The target is small ribosomal subunit protein bS16 from Campylobacter fetus subsp. fetus.

Target sequence: MATVVRLTRMGRNKRPFYRIVVTDSRKRRDSGWIESIGYYNPMVEPEVVKVDADRLAYWKSVGAKLSDRVARITK

Starting antibody Fv, with each chain numbered sequentially: VH: QVQLVQSGAEVKKPGASVKVSCKAFGYTFTDYAMHWVRQAPGQGLEWVGWIELDLGITRYAQKFQGRVTMTRDTSISTAYMELSRLRSDDTAVYYCARSPAITLSYMDSWGQGTMVTVSS VL: DIQMTQSPSSVSASVGDRVTIACQASQYIYFQLNWYQQRPGKAPQLLIYKANNLDSGVPSRFSGSGSGTDFTLTINSLQPEDFATYYCQQSSGDLWTFGGGTKLEIK

This is the structural model for those sequences.
Amino acid sequence: MATVVRLTRMGRNKRPFYRIVVTDSRKRRDSGWIESIGYYNPMVEPEVVKVDADRLAYWKSVGAKLSDRVARITK
Amino acid sequence: QVQLVQSGAEVKKPGASVKVSCKAFGYTFTDYAMHWVRQAPGQGLEWVGWIELDLGITRYAQKFQGRVTMTRDTSISTAYMELSRLRSDDTAVYYCARSPAITLSYMDSWGQGTMVTVSS
Amino acid sequence: DIQMTQSPSSVSASVGDRVTIACQASQYIYFQLNWYQQRPGKAPQLLIYKANNLDSGVPSRFSGSGSGTDFTLTINSLQPEDFATYYCQQSSGDLWTFGGGTKLEIK
């Protein structure tokens, strides 16, 4: 099972807002997810990043790969 | 103690709009999303949509797209749902329910419900 | 949209019985399935979240199982206060749906 932590675009209202989700890397981006662990709003200054640190740590500990964008915003 | 208190019953004519409020107590309002769920008399639960209360981001079930607007006023910890162009099959009890905004996974506290009756 | 099918639509059982209620998703939803109890005239209440986690204060006679598309709610040793309607609900994305409900009547 290739598990990834990635961003998925929300709202379909033409404004970038993302949820930080755990999903199977073989599934389409608009499919459902294993779980949501946070959200990211790049459209405000400063940017808003909210993440459940314990859930992120768990998924990393079981081998989930973080996308480049998730890795950057959750440092 | 977590509590969601909704506005009172409404009677409306077809074509009108209704705005139901849901005031939150006992927790940090903006850490949650607010869902709206309705139940027609004798029927099951139907999800209307949610609003994330920190940022105001909304998602609506397809059937309500274009007729529902969800808003909030964080200064008074209150969420709103407005449903327009009412018709008789919109008669239902409308519930608000919260979910943690980060996980957005389940509704852990519910309001008492607001009866909206649409009749000619 | 993800359709949720509950069965049975109603069930009659006696105090002390074991009752099982099924819920099936039209597509894979992982563990993102919740159960709610609604007593007559009352708002729904969360029972079980993420397939098998009991909400705080829920008696241990309730349990949930399943993943993917097939889920069950089990009530062991049915009590008079368990007379209610039970709903499953999926949250495997940003658009949620409920099952049709199962009305539990106690003889």

All structures and binding outcomes described here are predicted by computation, and none has been measured.

The first design changes VH Arg59 to Ser and VL Gly93 to Phe. The arginine, in CDR-H2, lies near the like charge of target Arg12, while the glycine, in CDR-L3, grazes target Trp33. The prediction is essentially unchanged, so the starting Fv remains the parent, the design on which further substitutions are made. The serine makes no lasting contact, and the phenylalanine rests against target Ser31 and Gly32. Any benefit may be offset in CDR-H3, where VH Ile102 loses target Ser36 and Ile37.

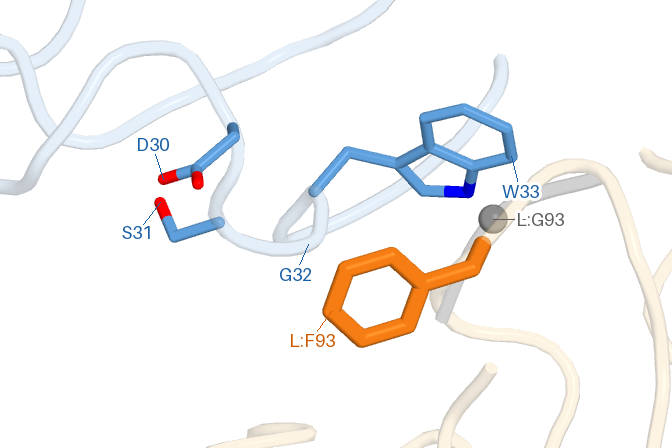
VL Gly93 to Phe, with the old residue in gray, the new in orange, and target Asp30, Ser31, Gly32 and Trp33 in blue. Dashes in these pictures mark polar contacts in a single prediction; a bond that most other predictions lack is treated as absent in the text.

VL Ser92 to Ala removes a CDR-L3 hydroxyl that hydrogen-bonds to the backbone of target Trp33. This design comes out slightly behind in the prediction and is set aside. Alanine only brushes target Gly32 and Trp33, so it probably gives up the bond without enough packing in return.

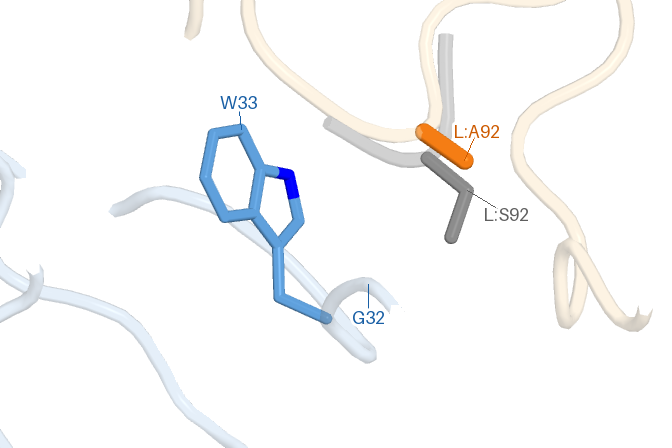
VL Ser92 to Ala beside target Gly32 and Trp33.

VL Tyr30 to Glu is paired with VL Gly93 to Leu. The CDR-L1 tyrosine lies against target Lys27, Trp33 and Ile34, while the glycine scarcely reaches Trp33. The result is a far poorer predicted binder, and the parent stands. Glutamate retains only target Ile34, and leucine meets target Ser31 and Gly32. Loss of the broad aromatic face is the likelier cause, since a bulky residue at VL 93 was tolerated earlier.

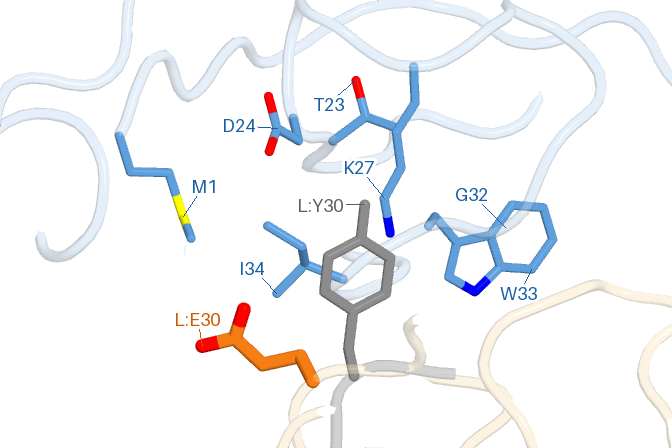
VL Tyr30 to Glu near target Lys27, Trp33 and Ile34.

In CDR-H2, VH Leu55 to Phe enlarges a side chain that touches target Phe17, Tyr39 and Asn41. The design comes out ahead in the prediction and becomes the parent. Phenylalanine keeps those partners and extends to target Val44 and Val48, suggesting that the ring covers this mostly nonpolar patch more fully. Elsewhere, VL Phe31 picks up target Ile34.

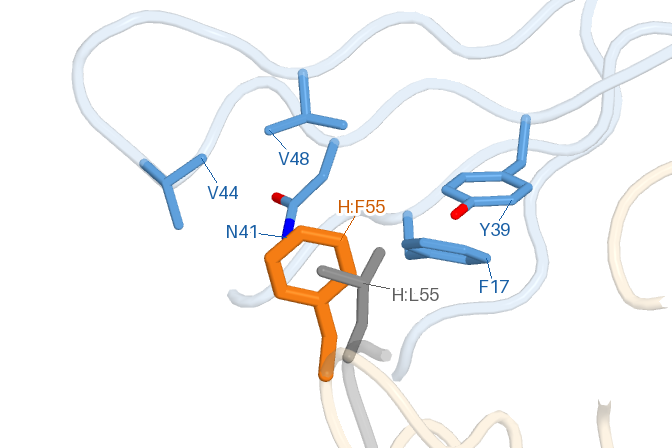
VH Leu55 to Phe among target Phe17, Tyr39, Asn41, Val44 and Val48.

The next design combines VH Ala101 to Ile with VL Tyr30 to Phe. The CDR-H3 alanine hydrogen-bonds through its backbone to target Arg19, and the tyrosine covers target Lys27, Trp33 and Ile34. This is a poorer predicted binder, and neither substitution is kept. Both positions hold their contacts, with isoleucine adding target Tyr39 and phenylalanine target Asp24. However, VH Phe55 loses target Phe17 and Asn41, and VH Ile102 loses target Lys50, so the larger residue at VH 101 may displace its neighbors.

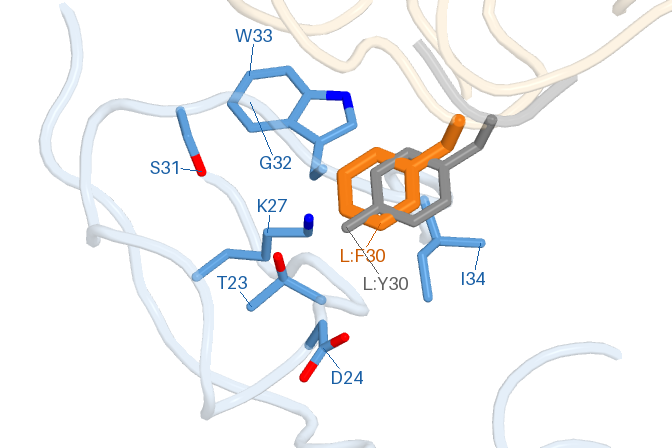
VL Tyr30 to Phe with target Asp24, Lys27, Trp33 and Ile34.

VL Tyr30 to Phe recurs at the same patch, now with VH Arg59 to Leu, which replaces an arginine resting on target Met10 in this parent. The prediction finds little difference, and the parent stays. The ring again adds target Asp24, while leucine merely skims target Gly11 and the CDR-H3 backbone loses its bonds to target Arg19. The tyrosine hydroxyl appears dispensable, at least in this pairing.

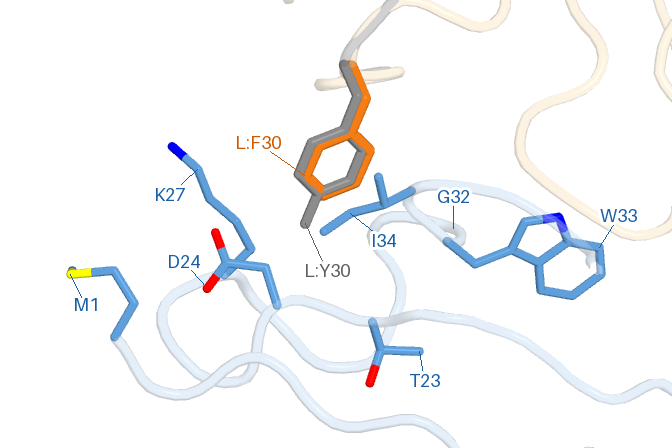
VL Tyr30 to Phe amid target Asp24, Lys27, Gly32, Trp33 and Ile34.

VH Ile57 to Leu moves the branch point of a CDR-H2 side chain that touches target Phe17. The design falls behind in the prediction and is dropped. Leucine still meets target Phe17, so the local contact does not explain the result. A wider shift may be involved, as VH Trp50 loses target Met10 and VL Ser92 loses its bond to target Trp33.

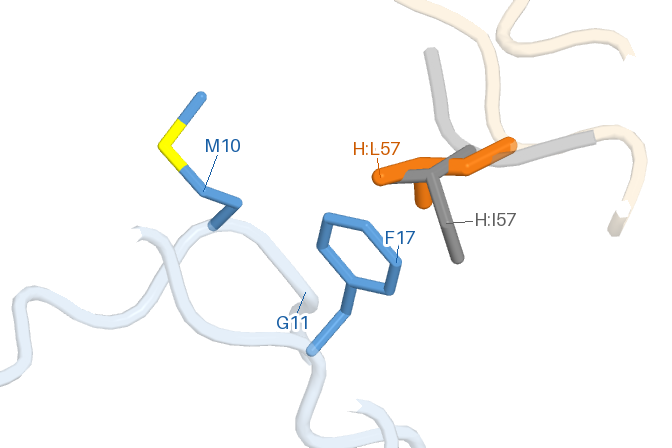
VH Ile57 to Leu near target Met10, Gly11 and Phe17.

VH Glu52 to Ile and VL Asp94 to Glu alter two acidic residues, the first lightly touching target Phe17 and Tyr39, the second lying against target Met10. Predicted binding is about level with the parent, which is retained. Isoleucine only grazes target Arg19, and the new glutamate lies against target Trp33 instead, suggesting an even exchange of contacts.

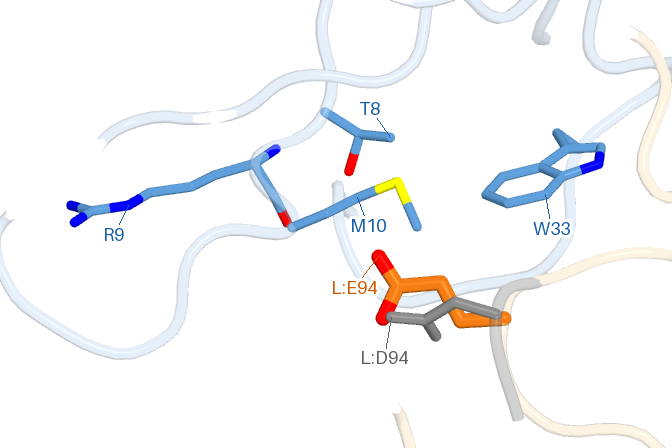
VL Asp94 to Glu with target Thr8, Arg9, Met10 and Trp33.

Another design joins VH Glu52 to Ile with VH Ile57 to Asn. Both old residues adjoin target Phe17, the glutamate only loosely. The prediction hardly moves, and neither is carried forward. Isoleucine now settles against target Met10 and Phe17, while asparagine keeps the Phe17 contact. That added packing may balance losses in VL, which gives up contacts with target Met10, Lys27 and Ile34.

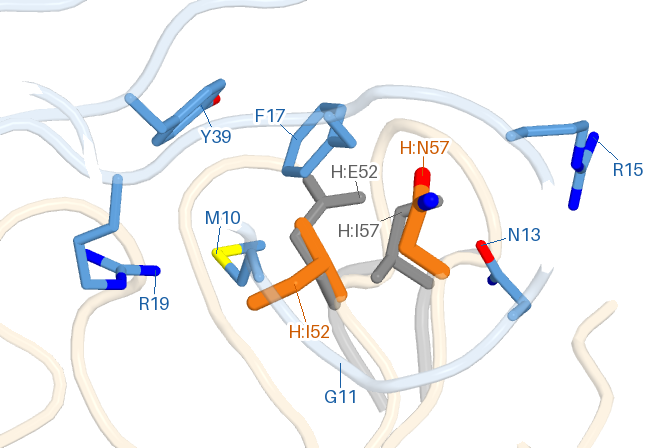
VH Glu52 to Ile and VH Ile57 to Asn near target Met10, Phe17 and Tyr39.

VL Phe31 to Ser removes a CDR-L1 ring from target Ile34, while VL Gly93 to Thr adds a side chain at the edge of target Trp33. Together they give a slightly better predicted binder, which becomes the parent. Neither new residue makes much contact. The gain may be indirect, since VL Gln32 now rests against target Ile34 and the backbone of VL Ser91 hydrogen-bonds to target Trp33.

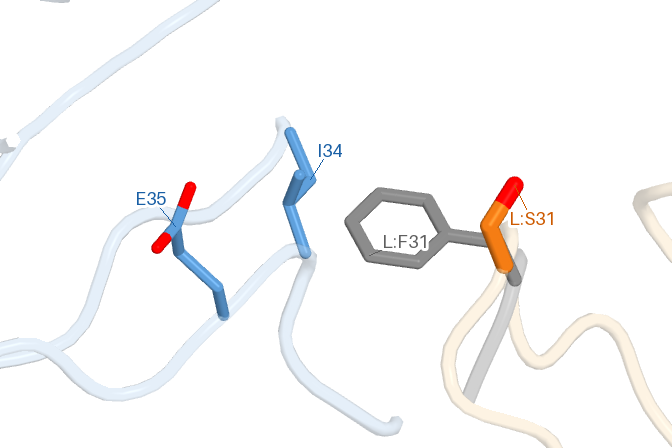
VL Phe31 to Ser beside target Ile34 and Glu35.

VL Tyr30 to Asp comes with VL Ser92 to Val. The tyrosine spans target Lys27, Trp33 and Ile34, and the serine bonds to the Trp33 backbone through both hydroxyl and main chain. This design comes out far behind in the prediction and is discarded. Aspartate forms a salt bridge with target Lys27 but loses the ring's packing, while valine keeps the main-chain bond. VH Ile102 also parts from target Gly38, Lys50 and Asp52. Together with the glutamate result, this suggests that an acid cannot replace the ring at VL 30.

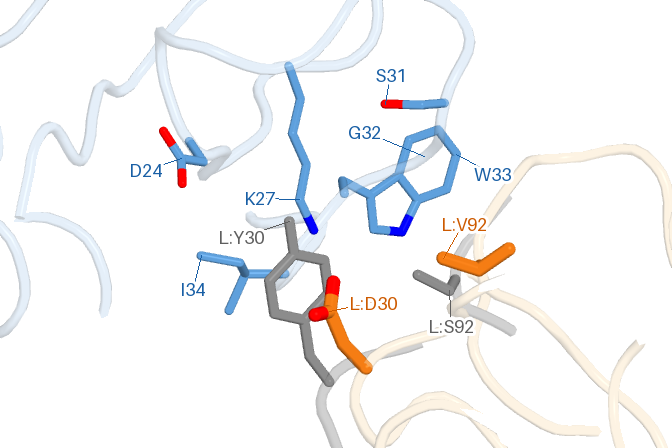
VL Tyr30 to Asp and VL Ser92 to Val with target Lys27, Gly32, Trp33 and Ile34.

VL Ser91 to Ile and VL Ser92 to Val replace adjacent serines that each hydrogen-bond to target Trp33. The prediction is roughly a tie, leaving the parent in place. Isoleucine loses its bond, but valine engages target Trp33 through its backbone and leans on Gly32. Such packing may explain why valine is tolerated where alanine carried a small cost.

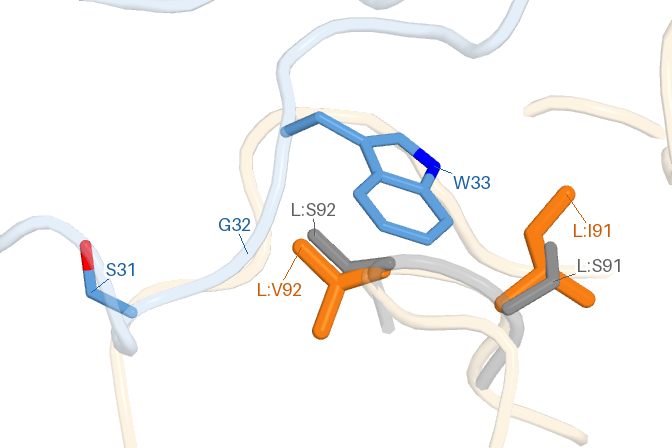
VL Ser91 to Ile and VL Ser92 to Val along target Ser31, Gly32 and Trp33.

VH Leu104 to Phe next accompanies VL Ser92 to Val. The CDR-H3 leucine lies against target Arg19, and the serine bonds to target Trp33. A better predicted binder results and takes over as parent. Phenylalanine stays on target Arg19, while valine adds target Gly32 and preserves the main-chain bond. An aromatic face suits arginine's flat, charged group, which may favor the phenylalanine, although neither substitution is tested alone.

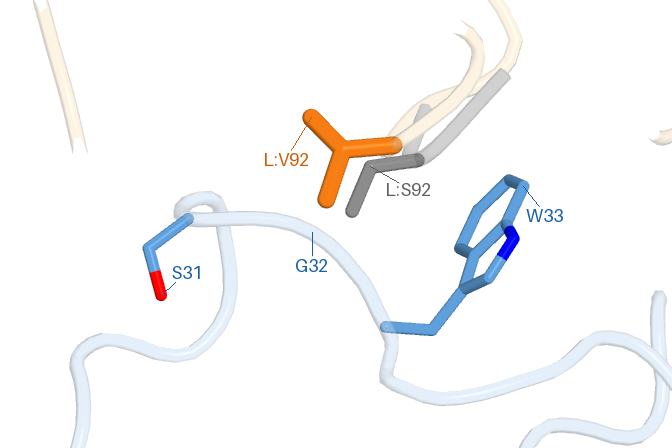
VL Ser92 to Val next to target Ser31, Gly32 and Trp33.

VH Ala33 to Tyr is combined with VL Asp94 to Glu. The CDR-H1 alanine has no consistent partner, and the aspartate now only skims target Gly11 and Trp33. The design edges slightly ahead in the prediction, and both substitutions are kept. Tyrosine hydrogen-bonds to target Arg19, and glutamate reaches target Met10. The longer side chains plausibly bridge gaps, but their contributions cannot be separated.

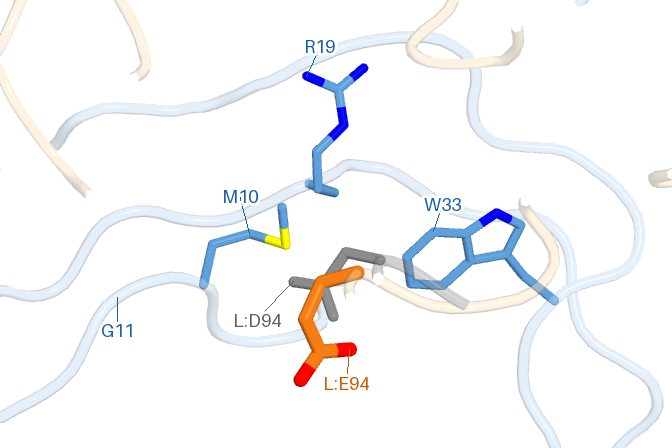
VL Asp94 to Glu with target Met10, Gly11, Arg19 and Trp33.

VH Ala101 to Leu and VH Ile102 to Tyr enlarge two CDR-H3 residues whose backbones bond to target Arg19. The alanine also touches target Tyr39, while the isoleucine pairs with the backbone of target Gly38 and contacts Lys50 and Asp52. The prediction puts this design far behind, so the parent is retained. Those backbone bonds disappear, leaving leucine on target Lys50 and tyrosine on Lys50 and Val51. The added bulk probably unseats the loop.

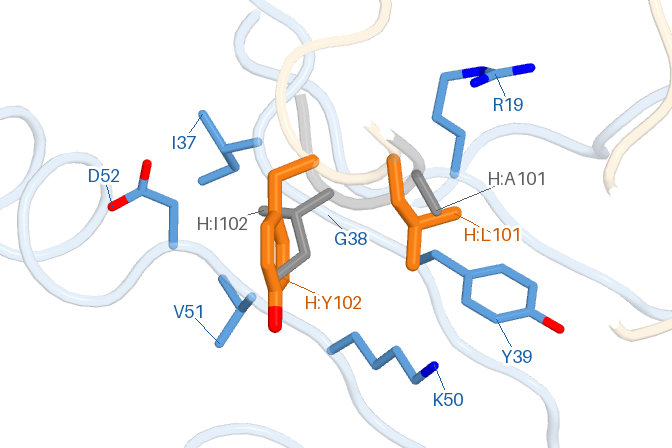
VH Ala101 to Leu and VH Ile102 to Tyr near target Arg19, Gly38, Tyr39, Lys50 and Val51.

The best design overall, a far better predicted binder than the start, has a confidently modelled interface. It carries Ala33 to Tyr, Leu55 to Phe and Leu104 to Phe in VH, and Phe31 to Ser, Ser92 to Val, Gly93 to Thr and Asp94 to Glu in VL.

Its sequence: VH: QVQLVQSGAEVKKPGASVKVSCKAFGYTFTDYYMHWVRQAPGQGLEWVGWIELDFGITRYAQKFQGRVTMTRDTSISTAYMELSRLRSDDTAVYYCARSPAITFSYMDSWGQGTMVTVSS VL: DIQMTQSPSSVSASVGDRVTIACQASQYIYSQLNWYQQRPGKAPQLLIYKANNLDSGVPSRFSGSGSGTDFTLTINSLQPEDFATYYCQQSVTELWTFGGGTKLEIK

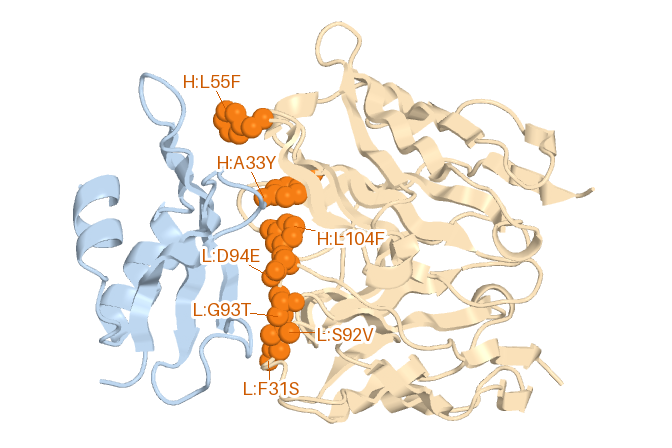
The final complex, with the target pale blue, the binder pale orange and the substituted side chains as orange spheres.

Against this target, the predictions favor aromatic packing around a close backbone fit. The clearest gain is phenylalanine at VH 55, spanning target Phe17, Val44 and Val48. VL 30 appears to need a ring over target Lys27, Trp33 and Ile34. Target Arg19 is well served by VH Phe104 and VH Tyr33, though each arrived with a second substitution. A small VH Ala101 and an aliphatic VH Ile102 preserve the backbone bonds to target Arg19 and Gly38, while serine or valine at VL 92 holds the backbone of target Trp33. The predictions argue against acids at VL 30, even with a salt bridge available, and against enlarging VH 101 and 102 together. Leucine at VH 57 and, more mildly, alanine at VL 92 are also disfavored.